# Fitting a nanobody to a polar site on a bacterial peptidase

A surface rich in charged and polar side chains is already well served by water, so a binder must replace the hydrogen bonds it displaces and find what little nonpolar area there is to bury. This is the problem posed by a peptidase from Alcaligenaceae, represented here by what may be a single domain. Its site combines strands bearing lysines, a tyrosine, a leucine and an aspartate with loops carrying histidines and further acidic and polar groups.

The target sequence: MSTTVSMPTHASSLSPEQRREARHRGDIKPLRWVLRQIHPQYPGRVLDVDLDRHHHQYIYKIRLLQQGGYVLKLYVDAQTAEVLKVKSRKAQRK

The starting nanobody: EVQVVESGGGLVQPGGSLRLSCAASGFTFSFSSSSVAWYRQAPGNQHERVAIIRSNGITNYRDSVKGRFTISRDNAKNTGYLQMNSLKSEDTAVYYCATMQWDDEDSDDLKTYWGQGTQVTVSS

Computed backbone of the complex, before any changes:
């Protein structure tokens, strides 16, 4: 199996193989660990998670449903679990 | 346009120290609101981030450099720094400074500006 992967110049979602390689290099930490780090400050139910790469920076984009119907979108440094940006929206009825 | 220029690289012996500088400029760029990161790339390897300092001063380090490298910034001079101590042969690489700023109008737009790199060589 080829291990050659094109390197994008903008944000892109990582494949399972790319995630494994990035984790092996130490460029990201496992999602479960990251969620444990952020949970005390950002409790809520995880709705979805995406792992994007921006010019060699790895970012977990995590959407959390909080009490009161608000959805937080967290942009989390995948190497350190630092929360870089938080956006909040009232969950839309649907 | 935004420009980023690294300096301070060189040849040092194992155990030595270097201080890298990252000078940023540009009419539409606000250094104080950006993050500054240092990346390195050795031949045959991918870029790896070794340190980052946020606009609010919070710092983080790759595990392999914790305790040896210190990132800092001087917003008045639009300059970031990487103090590298206890250097090892495995630290040999081209070091790049990157400045990163979110586009507040679009939460997915992370604007990143790179320098040309400065060579650090650790050899006896």
């Amino acid at each position: 199996m080829s291990t050659t992967v094109s390197m994008p110049t903008h944000a892109s979602s990582l494949s399972p193989e790319q995630r494994r390689e990035a984790r092996h290099r130490g460029d990201i930490k496992p999602l479960r660990w990251v969620l444990r780090q952020i949970h005390p400050q950002y409790p809520g139910r995880v709705l979805d998670v995406d792992l994007d790469r921006h010019h060699h920076q790895y970012i977990y984009k995590i959407r959390l449903l909080q009490q009161g119907g608000y959805v937080l979108k967290l942009y989390v440094d995948a190497q350190t679990a630092e929360v870089l940006k938080v956006k909040s929206r009232k969950a839309q009825r649907k | 346009e935004v420009q980023v220029v690294e300096s301070g690289g060189g040849l040092v012996q194992p155990g030595g120290s270097l201080r890298l500088s990252c000078a940023a400029s540009g009419f539409t760029f606000s250094f104080s609101s950006s993050s500054v990161a240092w990346y390195r790339q050795a031949p045959g390897n991918q870029h790896e981030r070794v340190a980052i300092i946020r606009s609010n001063g919070i710092t983080n380090y790759r595990d392999s450099v914790k305790g040896r490298f210190t990132i800092s910034r001087d917003n008045a001079k639009n300059t970031g720094y990487l103090q590298m101590n206890s250097l090892k042969s495995e630290d040999t690489a081209v070091y790049y400074c990157a400045t990163m700023q979110w586009d507040d109008e679009d939460s997915d737009d992370l604007k990143t500006y790179w320098g040309q790199g400065t060579q650090v060589t650790v050899s006896s």

Residues are numbered sequentially along each chain, without an antibody numbering scheme. All structures and changes in binding described here are computed rather than measured. Each mutant is made from, and compared with, the best design so far, called the incumbent.

## CDR2 and CDR3 against the target's strands

The first mutant carries R to Y at position 54 and N to Y at position 60, both in CDR2, and the predicted consequence is greatly strengthened binding. Binder R54 lies against target E82 and L84 and forms a salt bridge with E82. Y54 keeps that packing and trades the salt bridge for hydrogen bonds to target D77 and T80. Binder Y60 rests on target T80, as the asparagine does, and adds a hydrogen bond to E82.

Tyrosine plausibly suits this patch because its ring covers surface while its hydroxyl satisfies polar groups, although this mutant cannot apportion the gain between the substitutions. Both are carried forward in the new incumbent.

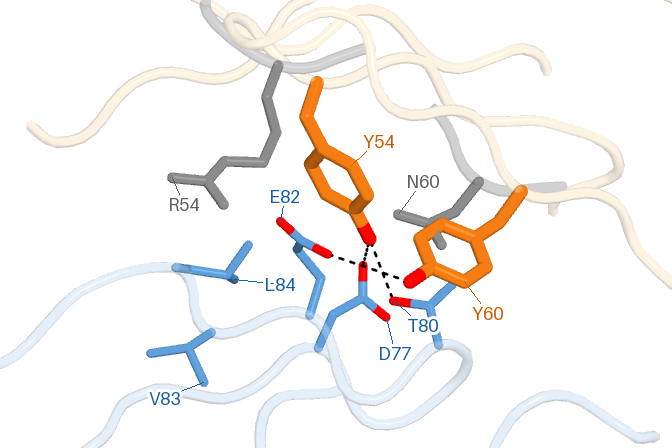
R to Y at position 54 and N to Y at position 60, with old side chains in gray, new ones in orange, and target D77, T80, E82 and L84 in blue. Only one of the repeated predictions is pictured each time, with dashes for its possible hydrogen bonds; some don't hold up in repeat predictions, and the text doesn't count them.

Predicted binding after W to E at position 102, in CDR3, is essentially unchanged. The tryptophan lies across target Y75, L84 and K85, whereas the glutamate only grazes the latter two. Binder M100 and L110 take up packing on the same target residues, which may offset the missing ring. The incumbent keeps W102.

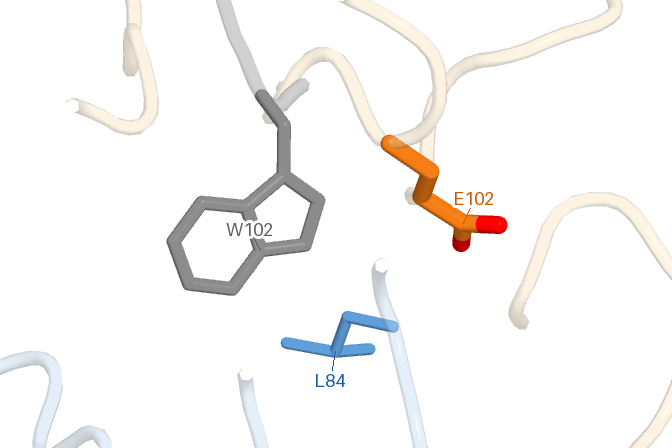
W to E at position 102 beside target L84, with the old binder laid onto the new pose.

In this binder, Y to V at position 54 with I to L at position 58 sharply reduces predicted binding. In the incumbent, Y54 hydrogen-bonds to target D77 and T80, while its CDR2 neighbour I58 just brushes target E82. The mutant cannot be placed reliably on the target, so its contacts are unknown. A valine side chain could not supply those hydrogen bonds, but neither substitution is tested alone here.

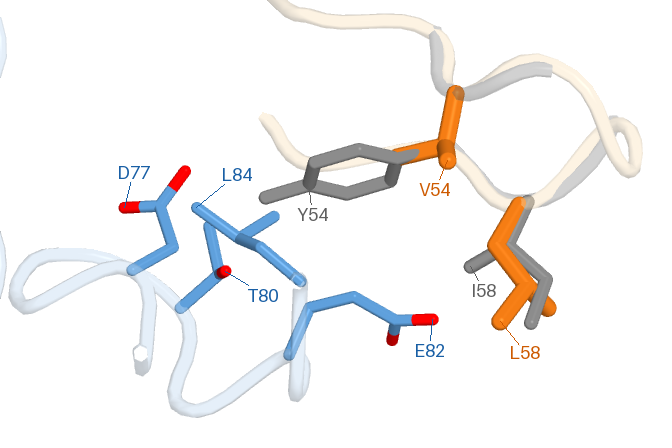
Y to V at position 54 and I to L at position 58, laid onto the earlier design's pose near target D77, T80, E82 and L84.

Combining Y to R at position 54 with N to S at position 56 results in much weaker modelled binding. The arginine forms salt bridges with target D77 and E82 but lacks the tyrosine's contacts with T80 and L84. The shorter serine, also in CDR2, loses the asparagine's hydrogen bond to target E82. Charge pairing apparently does not make up for these losses.

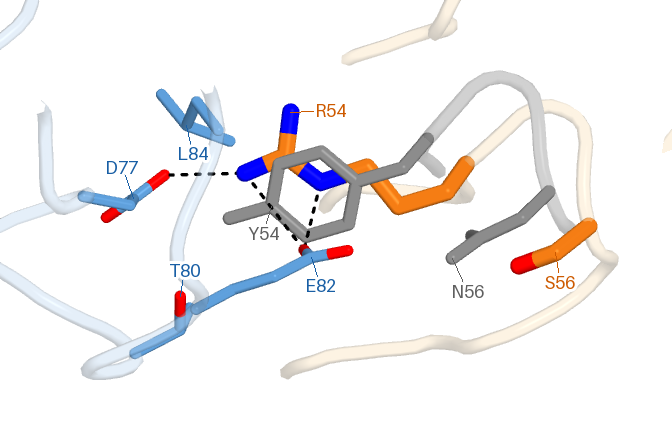
Y to R at position 54 and N to S at position 56, with target D77, T80, E82 and L84.

Binding after Y to R at position 54 and Y to F at position 60 is predicted to fall steeply. Binder R54 again pairs with target D77 and E82 while missing T80 and L84. Binder F60 sits against target T80 and E82, but has no hydroxyl to donate a hydrogen bond. Since the tyrosines go together, their separate contributions remain unresolved.

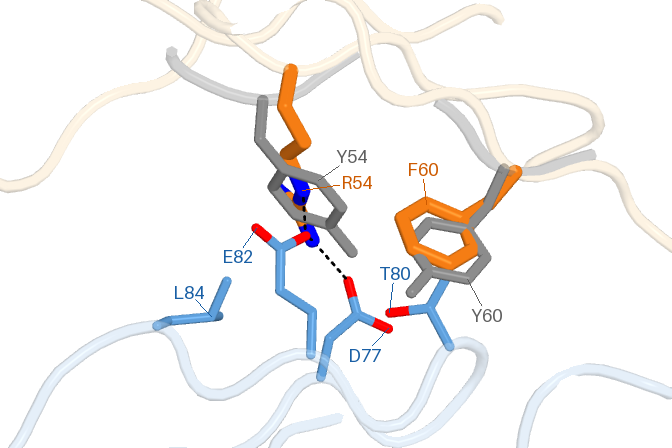
Y to R at position 54 and Y to F at position 60, with target D77, T80, E82 and L84.

## CDR3 along the lysines and histidines

Substituting S to Y at position 107 does not appreciably alter computed binding. The serine's backbone hydrogen bond to target K85 gives way to a glancing contact, and backbone bonds from binder D104, E105 and D106 to target K85 or K87 also disappear. These bonds therefore seem to contribute little. The substitution is not retained.

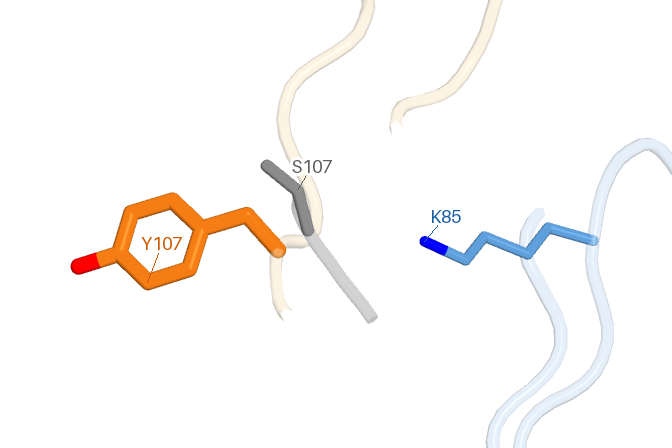
S to Y at position 107, next to target K85.

The predicted consequence of T to S at position 112 is strengthened binding. The threonine, late in CDR3, makes only marginal contact with target H54, and the serine is similarly tenuous against target H55. The substitution removes a methyl group and keeps the hydroxyl, but the contacts do not explain the gain. This mutant becomes the incumbent, carrying Y54, Y60 and S112.

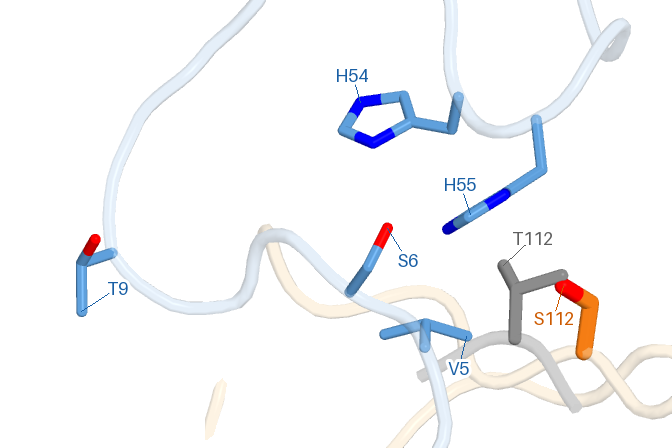
T to S at position 112, with target H54 and H55 as well as V5, S6 and T9.

Expected binding after S to V at position 107 and D to M at position 108 is reduced. Binder D108 forms a salt bridge with target K73 and a hydrogen bond to Y75, whereas methionine offers only packing against Y75. Binder V107 loses the serine's faint contact with target K85 and K87, and binder W102 no longer packs against Y75 and K85. Loss of the charge pair is a plausible cause, though the valine may share responsibility.

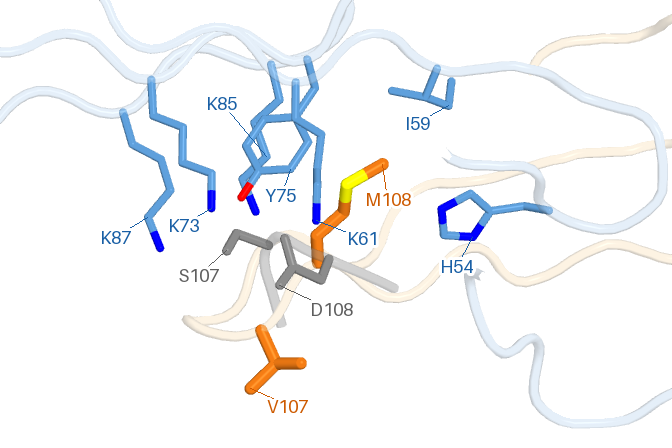
S to V at position 107 and D to M at position 108, with target residues including K73, Y75, K85 and K87.

## CDR1

In this binder, S to V at position 34 leaves predicted binding about where it was. Neither side chain makes a persistent contact with the target, which probably explains the indifference to exchanging a hydroxyl for a nonpolar branch. Binder W102 gains packing against target I59 without evident benefit, and the incumbent stands.

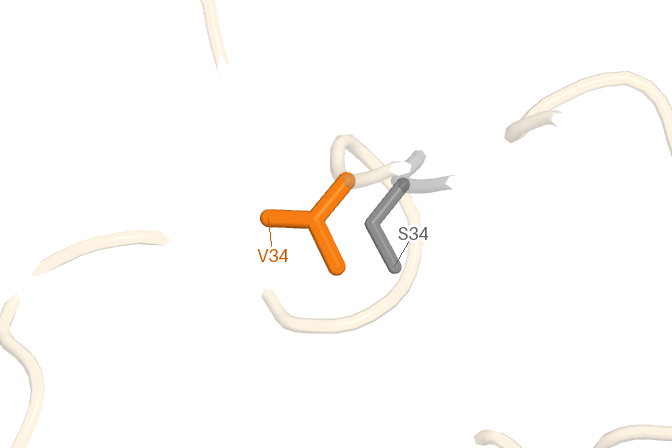
S to V at position 34, with no target residue near enough to be drawn.

## The acidic patch and the adjoining strands

The consequence of Y to L at position 54 is a large loss of predicted binding. Leucine still lies against target E82, but the hydrogen bonds to D77 and T80 are gone, as is the packing on L84. Because this substitution stands alone, the loss can be assigned to binder position 54. Hydrophobic bulk by itself appears insufficient there.

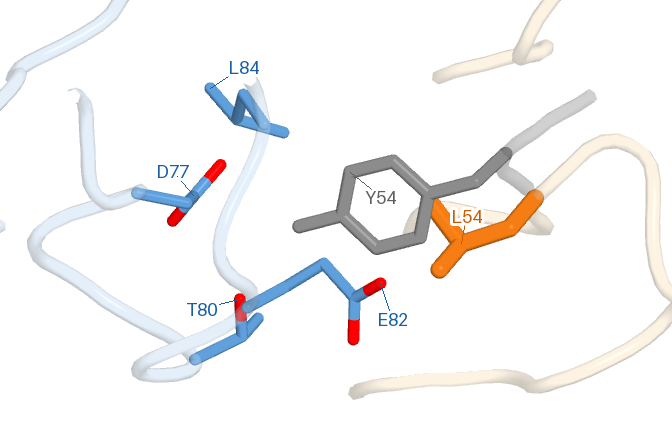
Y to L at position 54, with target D77, T80, E82 and L84.

Modelled binding after Y to N at position 60 and D to Y at position 106 is about the same. Binder N60 stays against target T80 but lacks the hydrogen bond to E82. In CDR3, D106 only skims target K85, and the tyrosine replacing it finds no steady partner. Both lost contacts look dispensable, unless the substitutions offset each other, and neither substitution is kept.

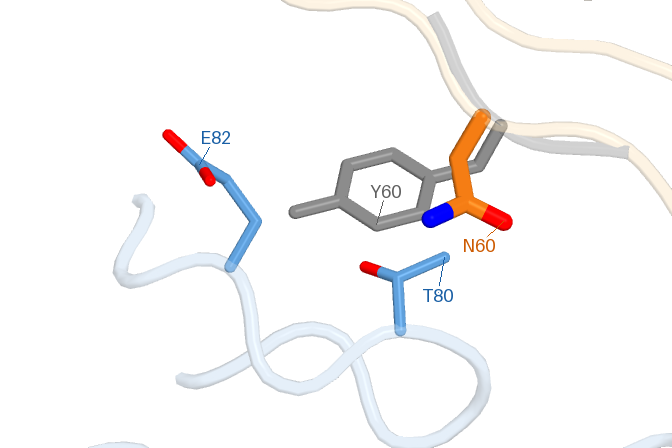
Y to N at position 60, with target T80 and E82.

Pairing Y to K at position 60 with Y to F at position 113 makes little difference to predicted binding. The lysine preserves packing on target T80, but loses the hydrogen bond to E82 and forms no salt bridge in its place. Binder position 113, in CDR3, has no stable contact with either ring in place. The incumbent is unchanged.

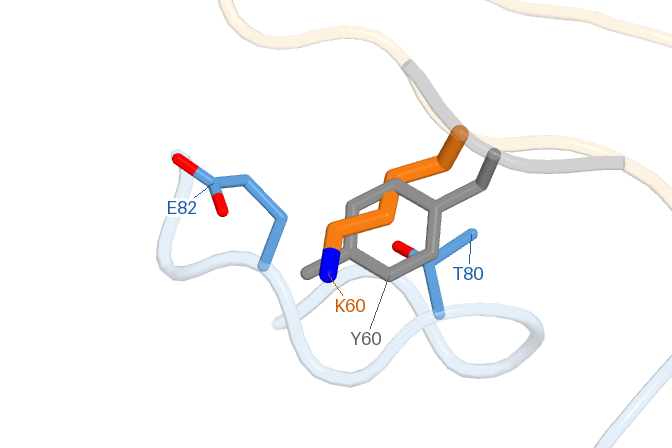
Y to K at position 60, with target T80 and E82.

The computed result of Y to K at position 54 with D to Y at position 108 is greatly weakened binding. Binder K54 forms a salt bridge with target E82 but does not engage D77, T80 or L84. Binder Y108 exchanges the aspartate's bonds to target K73 and Y75 for packing on Y75, K85 and K87. The nanobody also shifts, bringing its D63 into a salt bridge with target K29 and taking its M100 off target Q57. With both loops disturbed, the loss cannot be attributed to either alone.

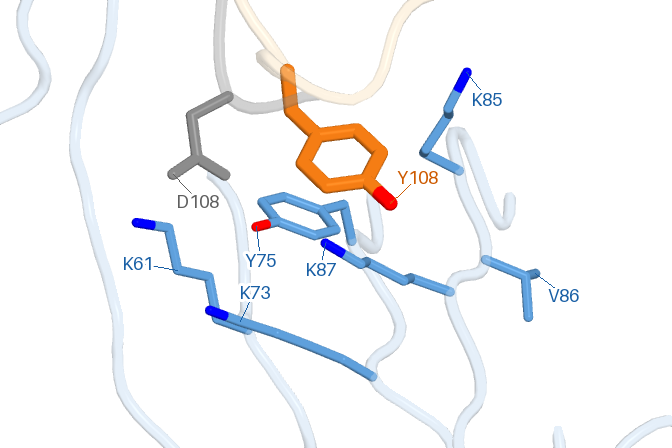
D to Y at position 108, with target residues including K73, Y75, K85 and K87.

Binding after Y to N at position 60 alone is predicted to hold steady. Packing on target T80 persists, while the hydrogen bond to E82 is lost, along with that between binder R49 and target Q79. The incumbent keeps Y60, but this reversion implies that the first mutant's gain comes mainly from Y54.

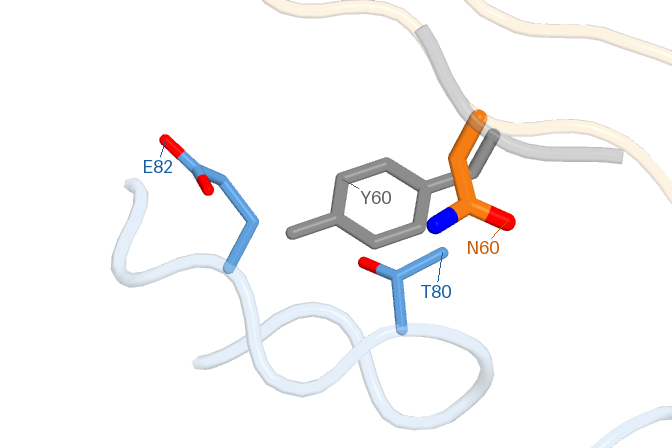
Y to N at position 60, beside target T80 and E82.

In this binder, Y to K at position 54 with W to Y at position 102 greatly reduces expected binding. The lysine again engages only target E82. Binder Y102 keeps contact with target L84 and hydrogen-bonds to Q57, but gives up Y75 and K85. Since position 102 earlier tolerates glutamate, the lysine is the likelier cause, though it is not isolated here.

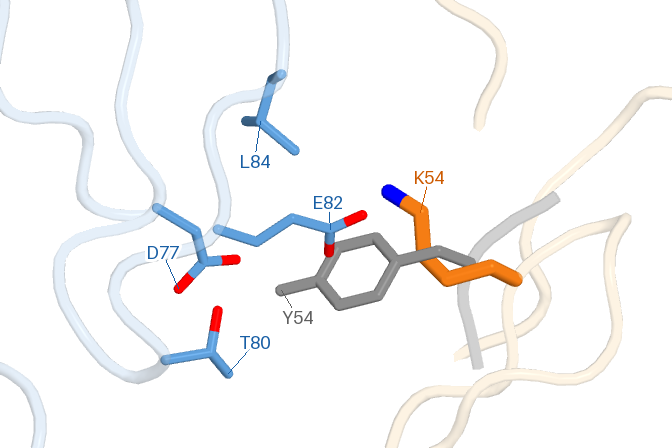
Y to K at position 54, with target D77, T80, E82 and L84.

## The histidine loop

Substituting M to Y at position 100, in CDR3, preserves predicted binding. Both side chains rest against target Q57. The tyrosine adds a hydrogen bond to the backbone of target H55, and binder S112 gains packing and a hydrogen bond with the same histidine. These polar contacts may merely repay the cost of displacing water. The incumbent retains M100.

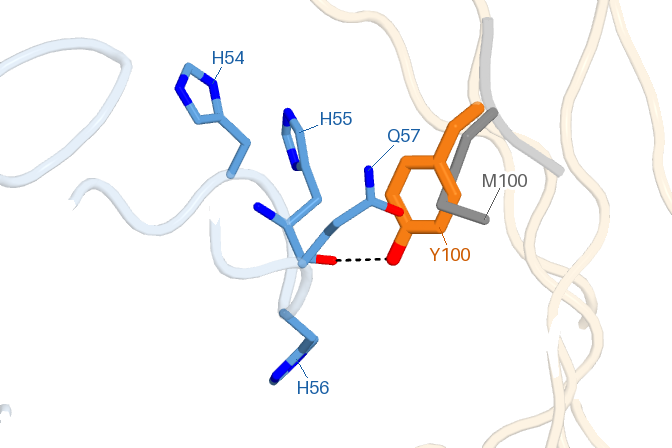
M to Y at position 100, with target H54, H55, H56 and Q57.

## CDR2 opposite target D77 and T80

Modelled binding after Y to N at position 54 is much reduced. Asparagine hydrogen-bonds to target E82 instead of D77 and T80, and supplies none of the ring's packing. Binder R49 also loses its packing on target Q79. A polar group on so short a side chain seems unable to stand in for tyrosine.

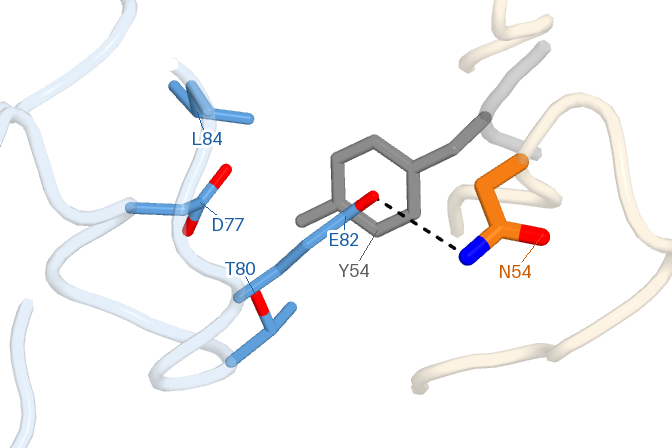
Y to N at position 54, with target D77, T80, E82 and L84.

Together, Y to R at position 54 and S to P at position 107 severely reduce predicted binding. The arginine forms salt bridges with target D77 and E82 but leaves T80 and L84, and the pose shifts. The proline grazes target K87, much as the serine grazes K85 and K87. It could constrain CDR3, but its effect cannot be separated from the arginine's.

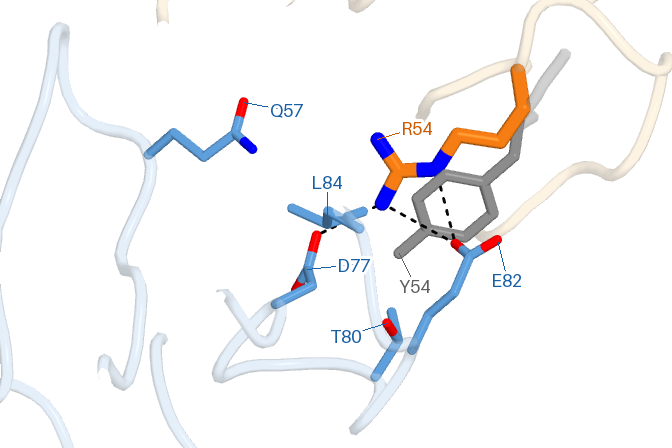
Y to R at position 54, with target Q57, D77, T80, E82 and L84.

The predicted consequence of Y to R at position 54 alone is far weaker binding. Arginine packs and pairs with target E82, without the tyrosine's contacts to D77, T80 and L84. Binder R49 loses packing on target Q79, and binder Y60 its hydrogen bond to E82. This substitution thus suffices for a large loss, even though its charge complements the patch.

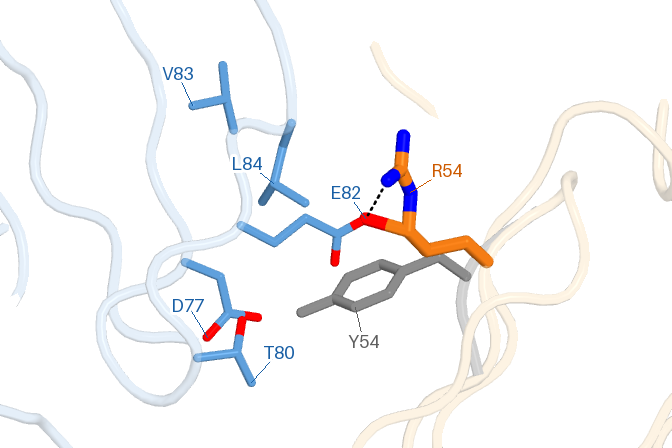
Y to R at position 54, with target D77, T80, E82, V83 and L84.

## The interface as a whole

The best design carries R to Y at position 54, N to Y at position 60 and T to S at position 112. It is predicted to bind far better than the starting nanobody, with moderate confidence in the modelled interface.

Its sequence: EVQVVESGGGLVQPGGSLRLSCAASGFTFSFSSSSVAWYRQAPGNQHERVAIIYSNGITYYRDSVKGRFTISRDNAKNTGYLQMNSLKSEDTAVYYCATMQWDDEDSDDLKSYWGQGTQVTVSS

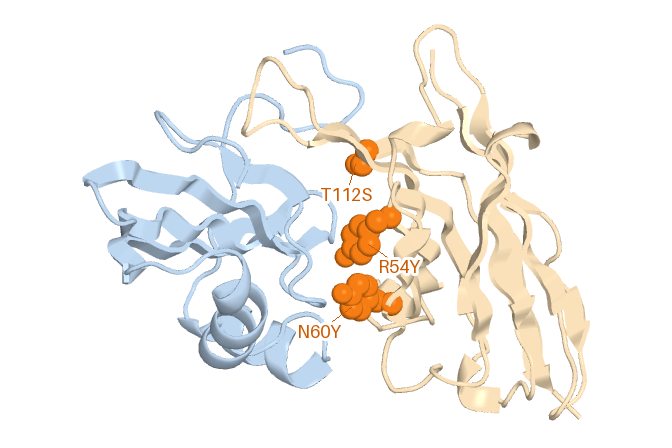
The final complex, with the target in pale blue, the binder in pale orange, and side chains that differ from the start as orange spheres.

Above all, the predictions favor tyrosine at binder position 54. It alone among the residues tried hydrogen-bonds to both target D77 and T80 while covering E82 and L84, which suggests that the patch needs a ring and a hydroxyl together. Leucine, asparagine and arginine are each strongly disfavored, as are the double mutants containing valine or lysine. Choosing a positive side chain simply because the patch is acidic is therefore the main thing to avoid.

The predictions also favor serine over threonine at binder position 112, for reasons the contacts leave open. More tentatively, they favor keeping aspartate at position 108, opposite target K73 and Y75, although it is only ever replaced alongside another substitution. Framework residues complete the modelled interface, with binder R49 and R62 pairing with target D77 and D27, and binder Y39, H47 and W114 packing around target H56. Their importance is untested.

Binder positions 34, 60, 100, 102 and 107 each accept at least one quite different side chain with little predicted effect, even when contacts appear or vanish. On this polar surface, the predictions reward a closely fitting aromatic hydrogen-bond donor at the acidic patch far more than extra contacts elsewhere.